# Fitting a helical minibinder to a ToxN/AbiQ family toxin

The starting design was a 64-residue minibinder with three helices, set against a type III toxin-antitoxin system toxin of the ToxN/AbiQ family from Erysipelotrichales. The target sequence may represent one domain of that protein.

Target: MKIHLKDNKIALYDIESDYRQYLFQYDFRVNLKLGRRFVGIIVGIEDYTYFIPLTSKPLRKNGKRRNPRTTVEIYNESHEIIAALLINNMIPVPQGVYKRIDINNDKYKDYLNNEYIYLKKQSTREEIERKN

Starting binder: MSDYEKKFKKFLKKALKKLEEKNPASAEKVKEEYEEAKKAPNEEDKEDSLNHLVQLIQFLLYIN

The predicted pose of the binder on its target:
């Protein structure tokens, strides 16, 4: 599995709730998070497009770090962890089910902008593409 | 076979029937991914792989 970032500049995306409900309707570990927006990035793997979710709870419940093989930690400019990309939770997406988030008009503008700033770094992009 | 995998196989049988009618190449891809998932080193990894396969199947049915 080889991840390719499709955009020259990374952007944050939201997934349509109808598609989320459809995709997870037969998930035997049903973790439908109805009413919560999925925020993440878009990547390519072979011929398909995937969405990798960001979580605002970057540490596990026990306070330990998540698996570094499948996680990319996101930090603010003060070097505090604020989010994580969950590579192992990526989902396939067709055209028309994800939309770019307009950060400047978003309720969580400051938080999303901190994620965006970190995700733009070349070192972060290289780390994402190294994940398998 | 675990209870999780038994539920998955029931889902797979129905899904493959639909997918083979719409796009045989996608059905073959799903079968290949299932054979790879069965090679998982433990039950937890296998269930993770099978869960991802459910999502792939739903995606393939969605676009076909």
């Amino acid at each position: 599995m080889k991840i390719h970032l499709k955009d020259n500049k990374i952007a944050l995306y939201d997934i349509e709730s109808d598609y989320r409900q459809y995709l997870f309707q037969y998930d035997f570990r049903v973790n439908l998070k109805l009413g919560r927006r999925f925020v993440g990035i878009i990547v390519g793997i072979e011929d398909y497009t995937y969405f990798i979710p960001l979580t605002s709870k970057p540490l596990r419940k026990n306070g330990k770090r998540r698996n570094p093989r499948t996680t990319v930690e996101i930090y603010n400019e003060s070097h505090e962890i604020i989010a994580a990309l969950l590579i192992n939770n990526m989902i396939p997406v067709p055209q028309g089910v994800y939309k770019r988030i307009d950060i400047n008009n978003d309720k969580y503008k400051d938080y999303l902008n901190n994620e965006y700033i970190y995700l733009k770094k070349q070192s972060t992009r290289e780390e994402i593409e190294r994940k398998n | 076979m675990s209870d999780y995998e038994k539920k998955f196989k029931k889902f797979l049988k129905k899904a493959l029937k639909k997918l083979e009618e719409k796009n045989p190449a996608s059905a073959e891809k799903v079968k290949e991914e299932y054979e790879e998932a069965k090679k998982a080193p433990n039950e937890e990894d296998k269930e993770d792989s099978l869960n991802h396969l459910v999502q792939l199947i739903q995606f393939l049915l969605y676009i076909n």

Helix 3 supplied most of the contacts. Its V54, Q55 and Q58 lay along the target helix bearing Y22, L23 and Y26, while F59 and Y62 met the target loop around P94. From helix 1, Y4, K7, F8 and F11 gathered around target F28. Binder E47 and D48 formed salt bridges with target R29, as did binder K29 with target E46.

All structures and effects described here were computed, with predicted complexes judged at their interface, and none was measured. Each round applied mutations to the baseline, the best design up to that point.

## Helix 3 along the target surface

Round 1 combined N51Q, Q55Y and Q58G, for a predicted gain. Y55 kept the glutamine's contacts with target L23 and F24, extended to I91 and P92, and hydrogen-bonded to D27. Q51 settled against target R29. G58 gave up side-chain contacts with the target helix but retained a backbone hydrogen bond to Y22. The tyrosine's broader reach was a plausible cause, although no mutation was tested alone. All three entered the baseline.

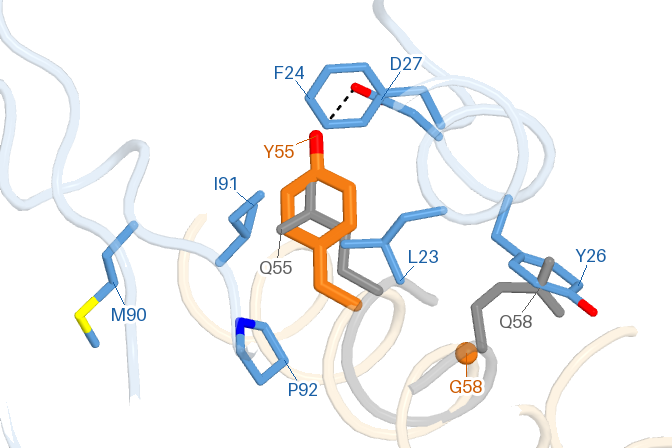
Q55Y and Q58G near target L23, Y26, D27, I91 and P92, with old side chains in gray, new ones in orange and target residues in blue. These views use one predicted model apiece and draw its polar contacts as dashes; the text goes by what most predictions agree on, which may be fewer bonds.

In round 2, Y62E brought a large predicted loss. The tyrosine had rested against target Y19, Y22 and P94, and with glutamate the binder could not be placed reliably at all. A charged group probably suited this cluster of rings poorly, and Y62 stayed.

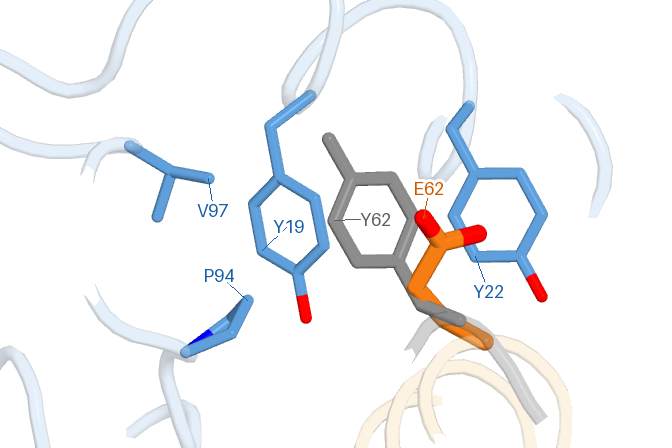
Y62E beside target Y19, Y22, P94 and V97.

Round 3 paired Y55R with Y62L and was predicted to impair binding. R55 formed a salt bridge with target D27 and hydrogen bonds to the backbone of N89 and M90, but lacked the tyrosine's contacts with L23, F24 and P92. L62 no longer reached target P94, and binder Y4, K7 and F11 lost their hold on target F28. The new polar bonds apparently could not repay the lost packing, so the pair was dropped.

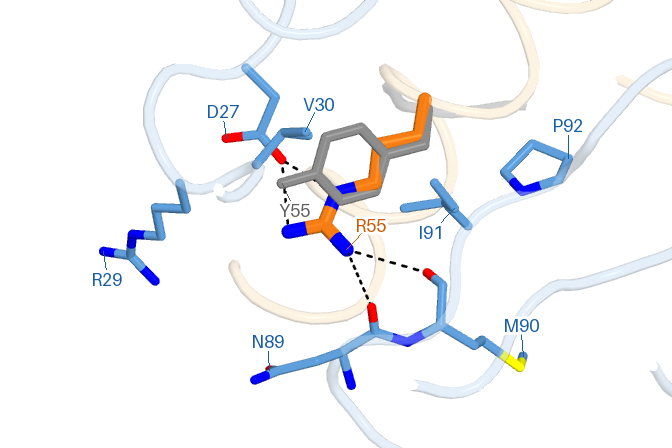
Y55R among target D27, V30, N89, M90, I91 and P92.

## The contact with target F28 and R29

Y4F, in round 4, was predicted to improve binding. The tyrosine had leaned on target F28, whereas phenylalanine, the same ring without a hydroxyl, engaged R29 as well. Nearby, binder Q51 gained hydrogen bonds to the target backbone at Y26 and R29, and binder Y55 traded contact with target F24 for Y26. Removing the hydroxyl may have let this region seat more closely. F4 was carried forward.

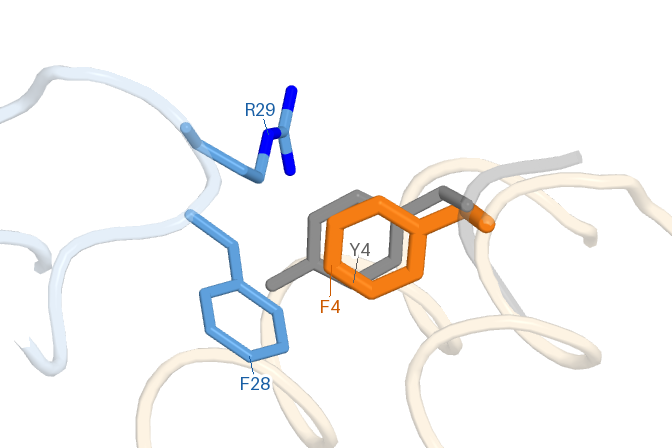
Y4F next to target F28 and R29.

A predicted loss followed F4L and E47A in round 5. Leucine still touched target F28 and R29, and position 47 only grazed R29 as either glutamate or alanine. Binder L61 lost contact with target Y26. A flat ring may have fitted position 4 better than a branched chain, but removing an acid near the arginine could also have mattered. Neither mutation was kept.

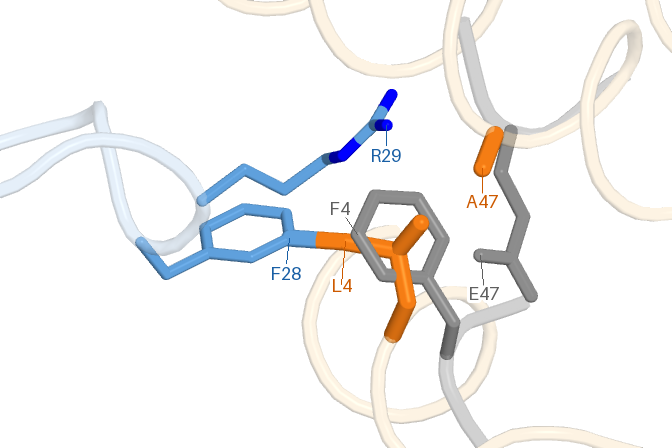
F4L and E47A with target F28 and R29.

## The hydrophobic face and its surroundings

Round 6 introduced V54A and F59L, which together gave a predicted gain. Alanine maintained the valine's contacts with target Y26 and F28. Leucine stayed against target Y48, P92 and P94, giving up only V93. Since both side chains shrank while keeping most of their partners, helix 3 may have fitted with less crowding. Their separate contributions were unresolved, and both joined the baseline.

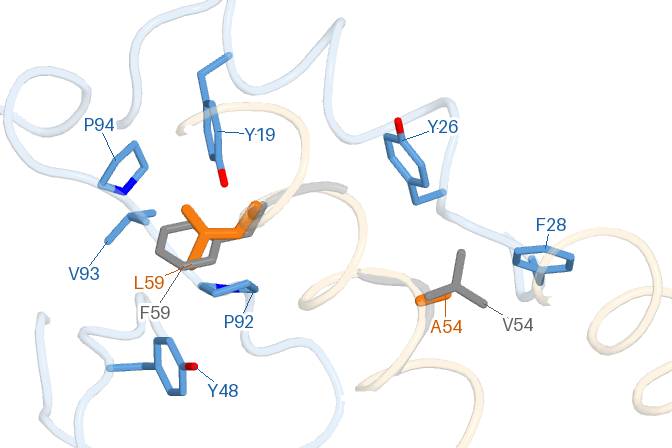
V54A and F59L with target Y26, F28, Y48, P92, V93 and P94.

S26D, on binder helix 2, left predicted binding essentially unchanged in round 7. Neither serine nor aspartate made a lasting contact with the target, so the added charge had no evident partner. The baseline retained serine.

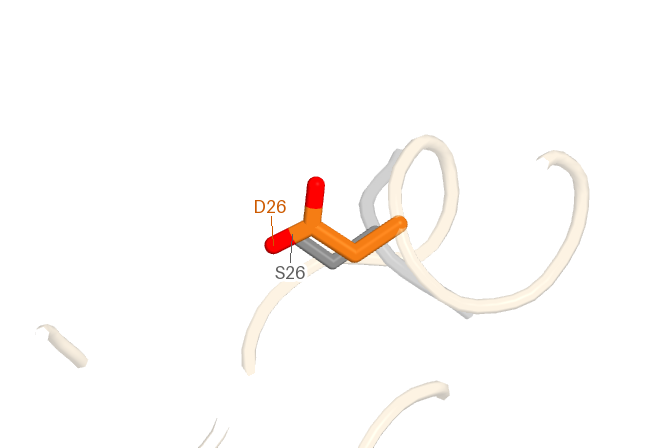
S26D, with no target residue close enough to be drawn.

In round 8, the combination of L59F, L60F and Y62F was predicted to impair binding. F59 regained target V93, F60 pressed against target Y48, which leucine had only brushed, and F62 preserved the tyrosine's contacts. Binder L56, however, lost its contact with target Y48. Neighbouring rings at 59 and 60 may have crowded this patch, consistent with round 6. The set was discarded.

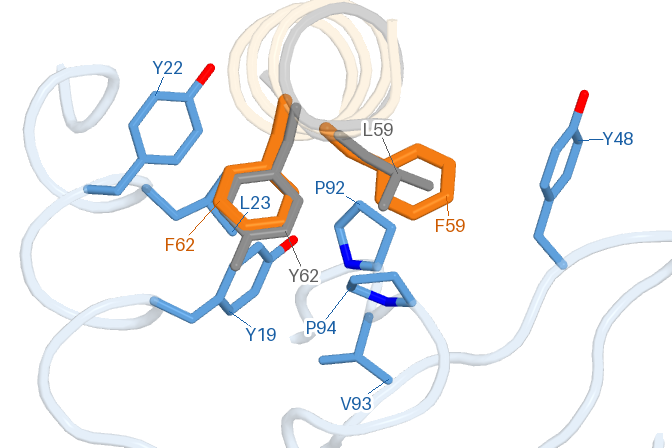
L59F and Y62F near target Y19, Y22, Y48, P92, V93 and P94.

Round 9 tested A54R and produced a predicted loss. Arginine kept the alanine's contacts with target Y26 and F28 and added a hydrogen bond to the Y26 backbone. Meanwhile, binder F11 parted from target F28, and binder Q51 lost its contact with target D27 and its bond to the R29 backbone. The long side chain seemed to displace its neighbours, suggesting that space here was limited. A54 remained.

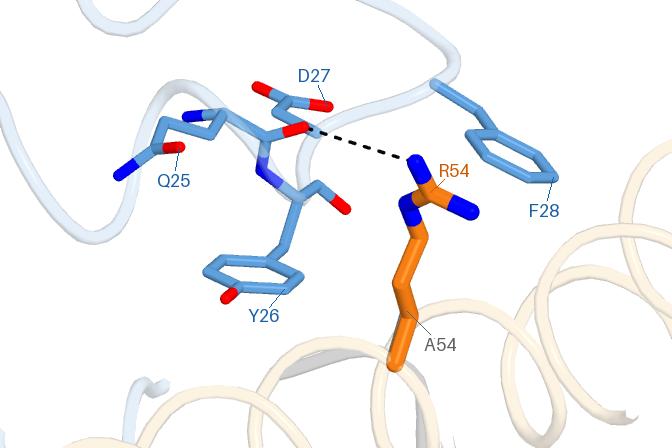
A54R beside target Q25, Y26, D27 and F28.

With Y62M in round 10 came a large predicted loss. Methionine touched target Y19 and P92, but the tyrosine's packing with Y22 and P94 disappeared, along with the backbone hydrogen bond to Y22. Taken with the glutamate and leucine variants, this suggested that position 62 needed the broad face of an aromatic ring and that hydrophobicity alone was insufficient. Methionine was not adopted.

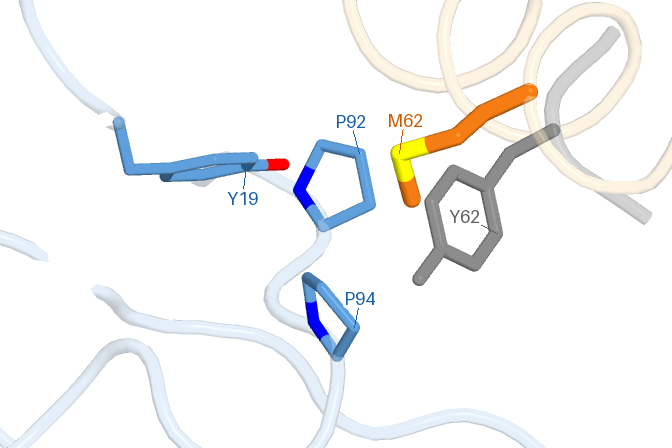
Y62M near target Y19, P92 and P94, with the old binder laid onto the new pose.

Round 11 made H52I, Y62F and I63V, with no appreciable change in predicted binding. I52 exchanged the histidine's hydrogen bond to the target N88 backbone for contact with M90, while still touching N88. F62 again matched the tyrosine's contacts, and position 63 remained at the fringe of target P94. Other helix 3 contacts shifted in both directions. The hydroxyl at 62 therefore looked dispensable, though compensation among the mutations was possible. The baseline stood.

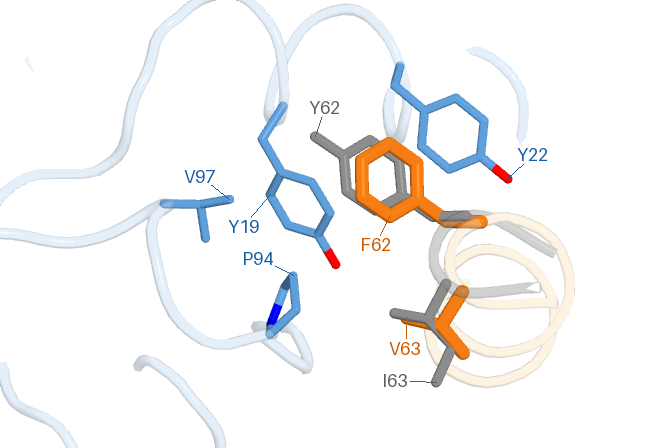
Y62F and I63V near target Y19, Y22, P94 and V97.

The charge reversals E20K and E21K were predicted to be about neutral in round 12. These helix 1 positions had no consistent target contact before or after, which probably explained their tolerance. Both glutamates were retained.

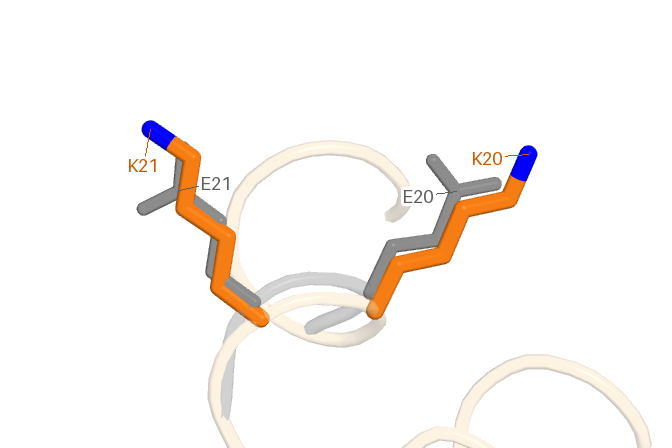
E20K and E21K, with no target residue near enough to appear.

In round 13, Y55F with G58I resulted in a large predicted loss. Lacking a hydroxyl, F55 could not hydrogen-bond to target D27, and it touched only V30 and P92, where tyrosine had spanned L23, Y26, D27, L32, I91 and P92. I58 added packing against target Y22 and Y26, while binder Q51 and H52 lost contacts. The missing hydrogen bond, bulk at 58 pushing the helices apart, or both could have been responsible. Y55 and G58 stayed in place.

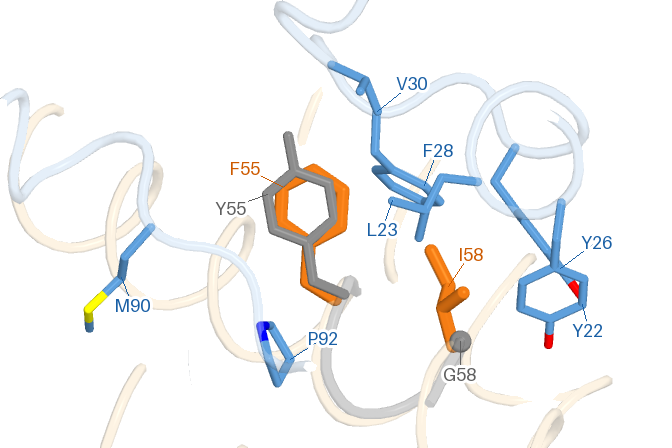
Y55F and G58I among target Y22, L23, Y26, V30 and P92.

Round 14, L59K, was predicted to impair binding severely. Leucine had nestled among target Y48, P92 and P94, whereas the lysine variant yielded no dependable binding arrangement. Burying a charge against an aromatic ring and prolines would be costly, which could explain why this site accommodated phenylalanine and leucine but not lysine. L59 was preserved.

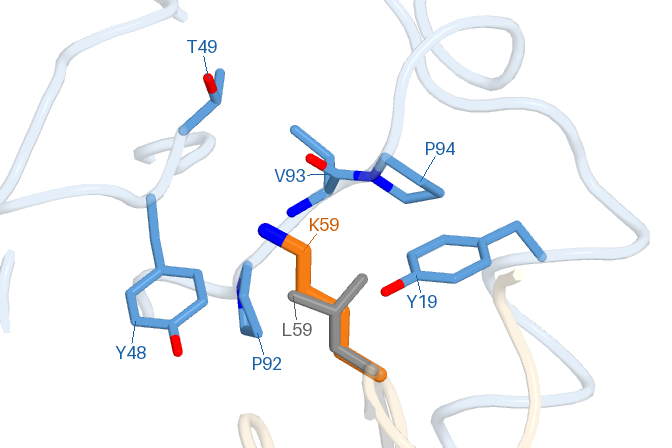
L59K near target Y48, P92, V93 and P94, with the variant laid onto the earlier design's pose.

## The rim around target Y26 to R29

K7M made little predicted difference in round 15. Methionine lay against target F28 just as lysine had, while binder E47 gained contact with target R29 and binder Q51 lost one with F28. The hydrocarbon portion of lysine probably already supplied the packing available here, and K7 stayed.

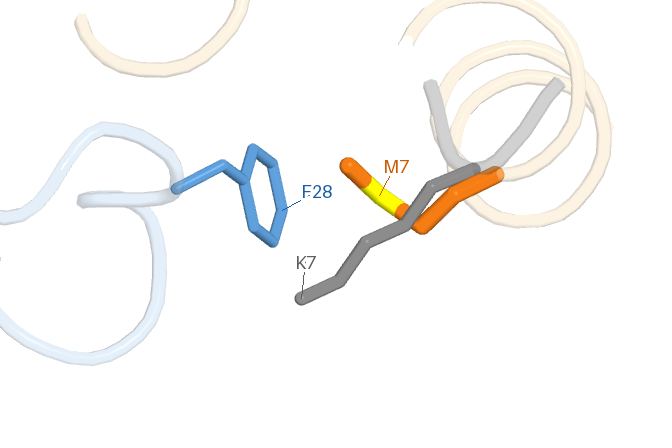
K7M beside target F28.

Round 16 brought together F4L, E44K and Q51D, for a large predicted loss. L4 still met target F28 and R29, and K44 lost the glutamate's marginal contacts with target R29 and N67. D51 formed a salt bridge with target R29 but surrendered the glutamine's hydrogen bonds to the backbone of Y26, F28 and R29. F4L had also featured in the predicted loss of round 5, so the aspartate could not be singled out. None was retained.

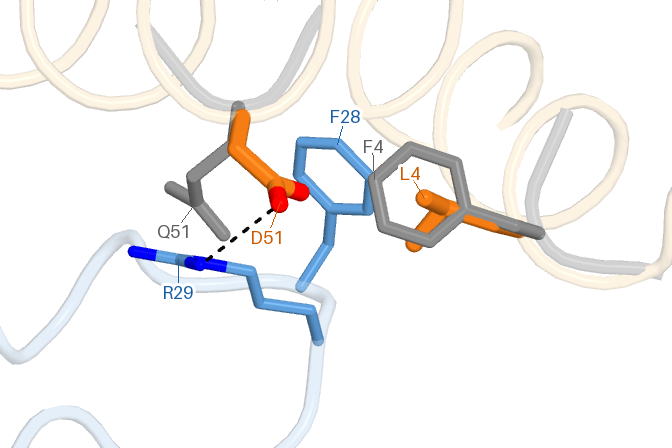
Q51D and F4L with target F28 and R29, the old binder laid onto the new pose.

For Q51G, in round 17, predicted binding was about the same. Glycine lost all of those hydrogen bonds, as well as the packing against target D27 and F28, and kept only a faint contact with R29. The contacts did not explain this tolerance, but it argued against blaming round 16 on the lost glutamine bonds alone. Q51 remained in the baseline.

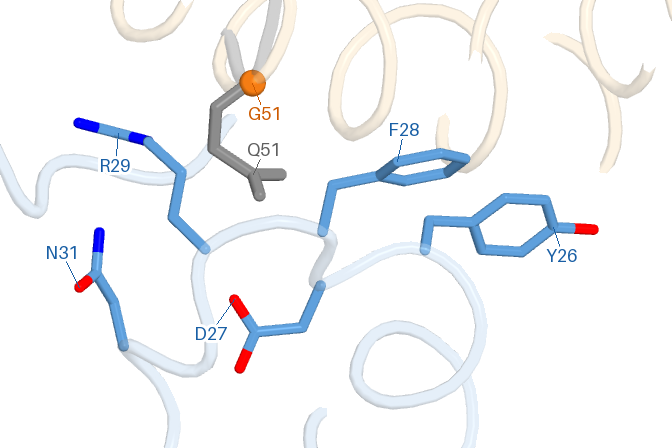
Q51G near target Y26, D27, F28, R29 and N31.

Round 18 made F11Y and gave a predicted loss. Both rings contacted target Y26 and F28, but with tyrosine, binder L61 left target Y26 and binder K29 lost its salt bridge to target E46. The hydroxyl may have been awkward to accommodate and shifted the binder, although that link was indirect. F11 was kept.

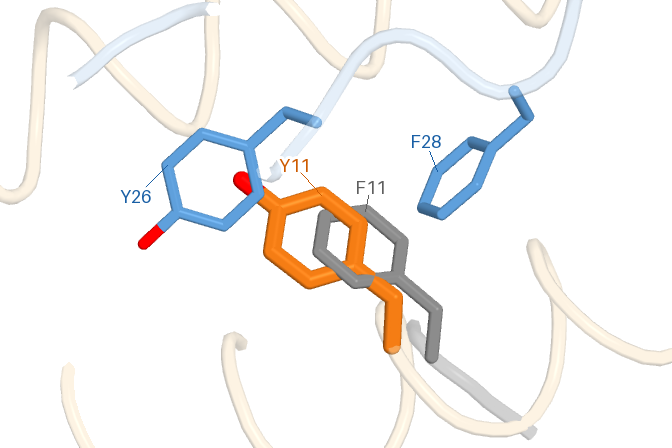
F11Y beside target Y26 and F28.

## What the target asks of a binder

The best design overall was the baseline established in round 6, carrying Y4F, N51Q, V54A, Q55Y, Q58G and F59L. It showed a large predicted gain over the start, and its interface was modelled with confidence.

Final binder: MSDFEKKFKKFLKKALKKLEEKNPASAEKVKEEYEEAKKAPNEEDKEDSLQHLAYLIGLLLYIN

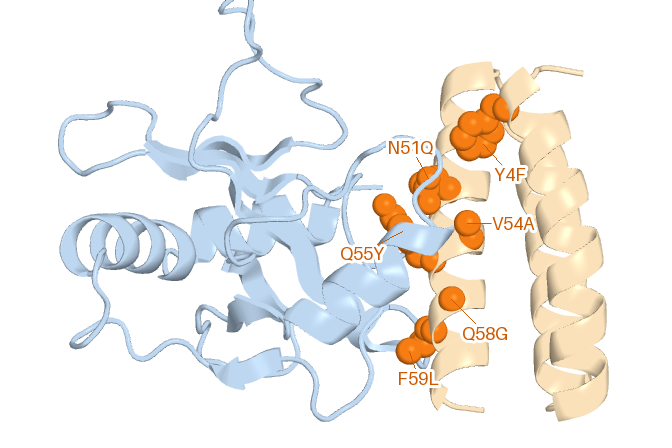
The whole final complex, with the target in pale blue, the binder in pale orange and side chains that differ from the start as orange spheres.

The predictions favored a helix 3 that matched the target's aromatic and proline-rich surface. Binder position 62 called for an aromatic ring against target Y19, Y22 and P94, and position 59 for a nonpolar side chain, leucine in the best design, against target Y48, P92 and P94. Tyrosine at 55 combined broad packing with a hydrogen bond to target D27. Small residues at 54 and 58 accompanied the predicted gains, although the evidence for 55 and 58 came entirely from combined mutations. On helix 1, phenylalanine was preferred to tyrosine at both 4 and 11, beside target F28.

The changes to avoid, by these predictions, were charge at 59 or 62, loss of the ring at 62, arginine at 54 and, less certainly, leucine at 4 or added bulk at 58 and 60. Positions 7, 20, 21 and 26 tolerated the substitutions tried, and 51 accepted glycine. New salt bridges and hydrogen bonds did not ensure a predicted gain, and the favored designs were those that kept the main hydrophobic contacts seated together.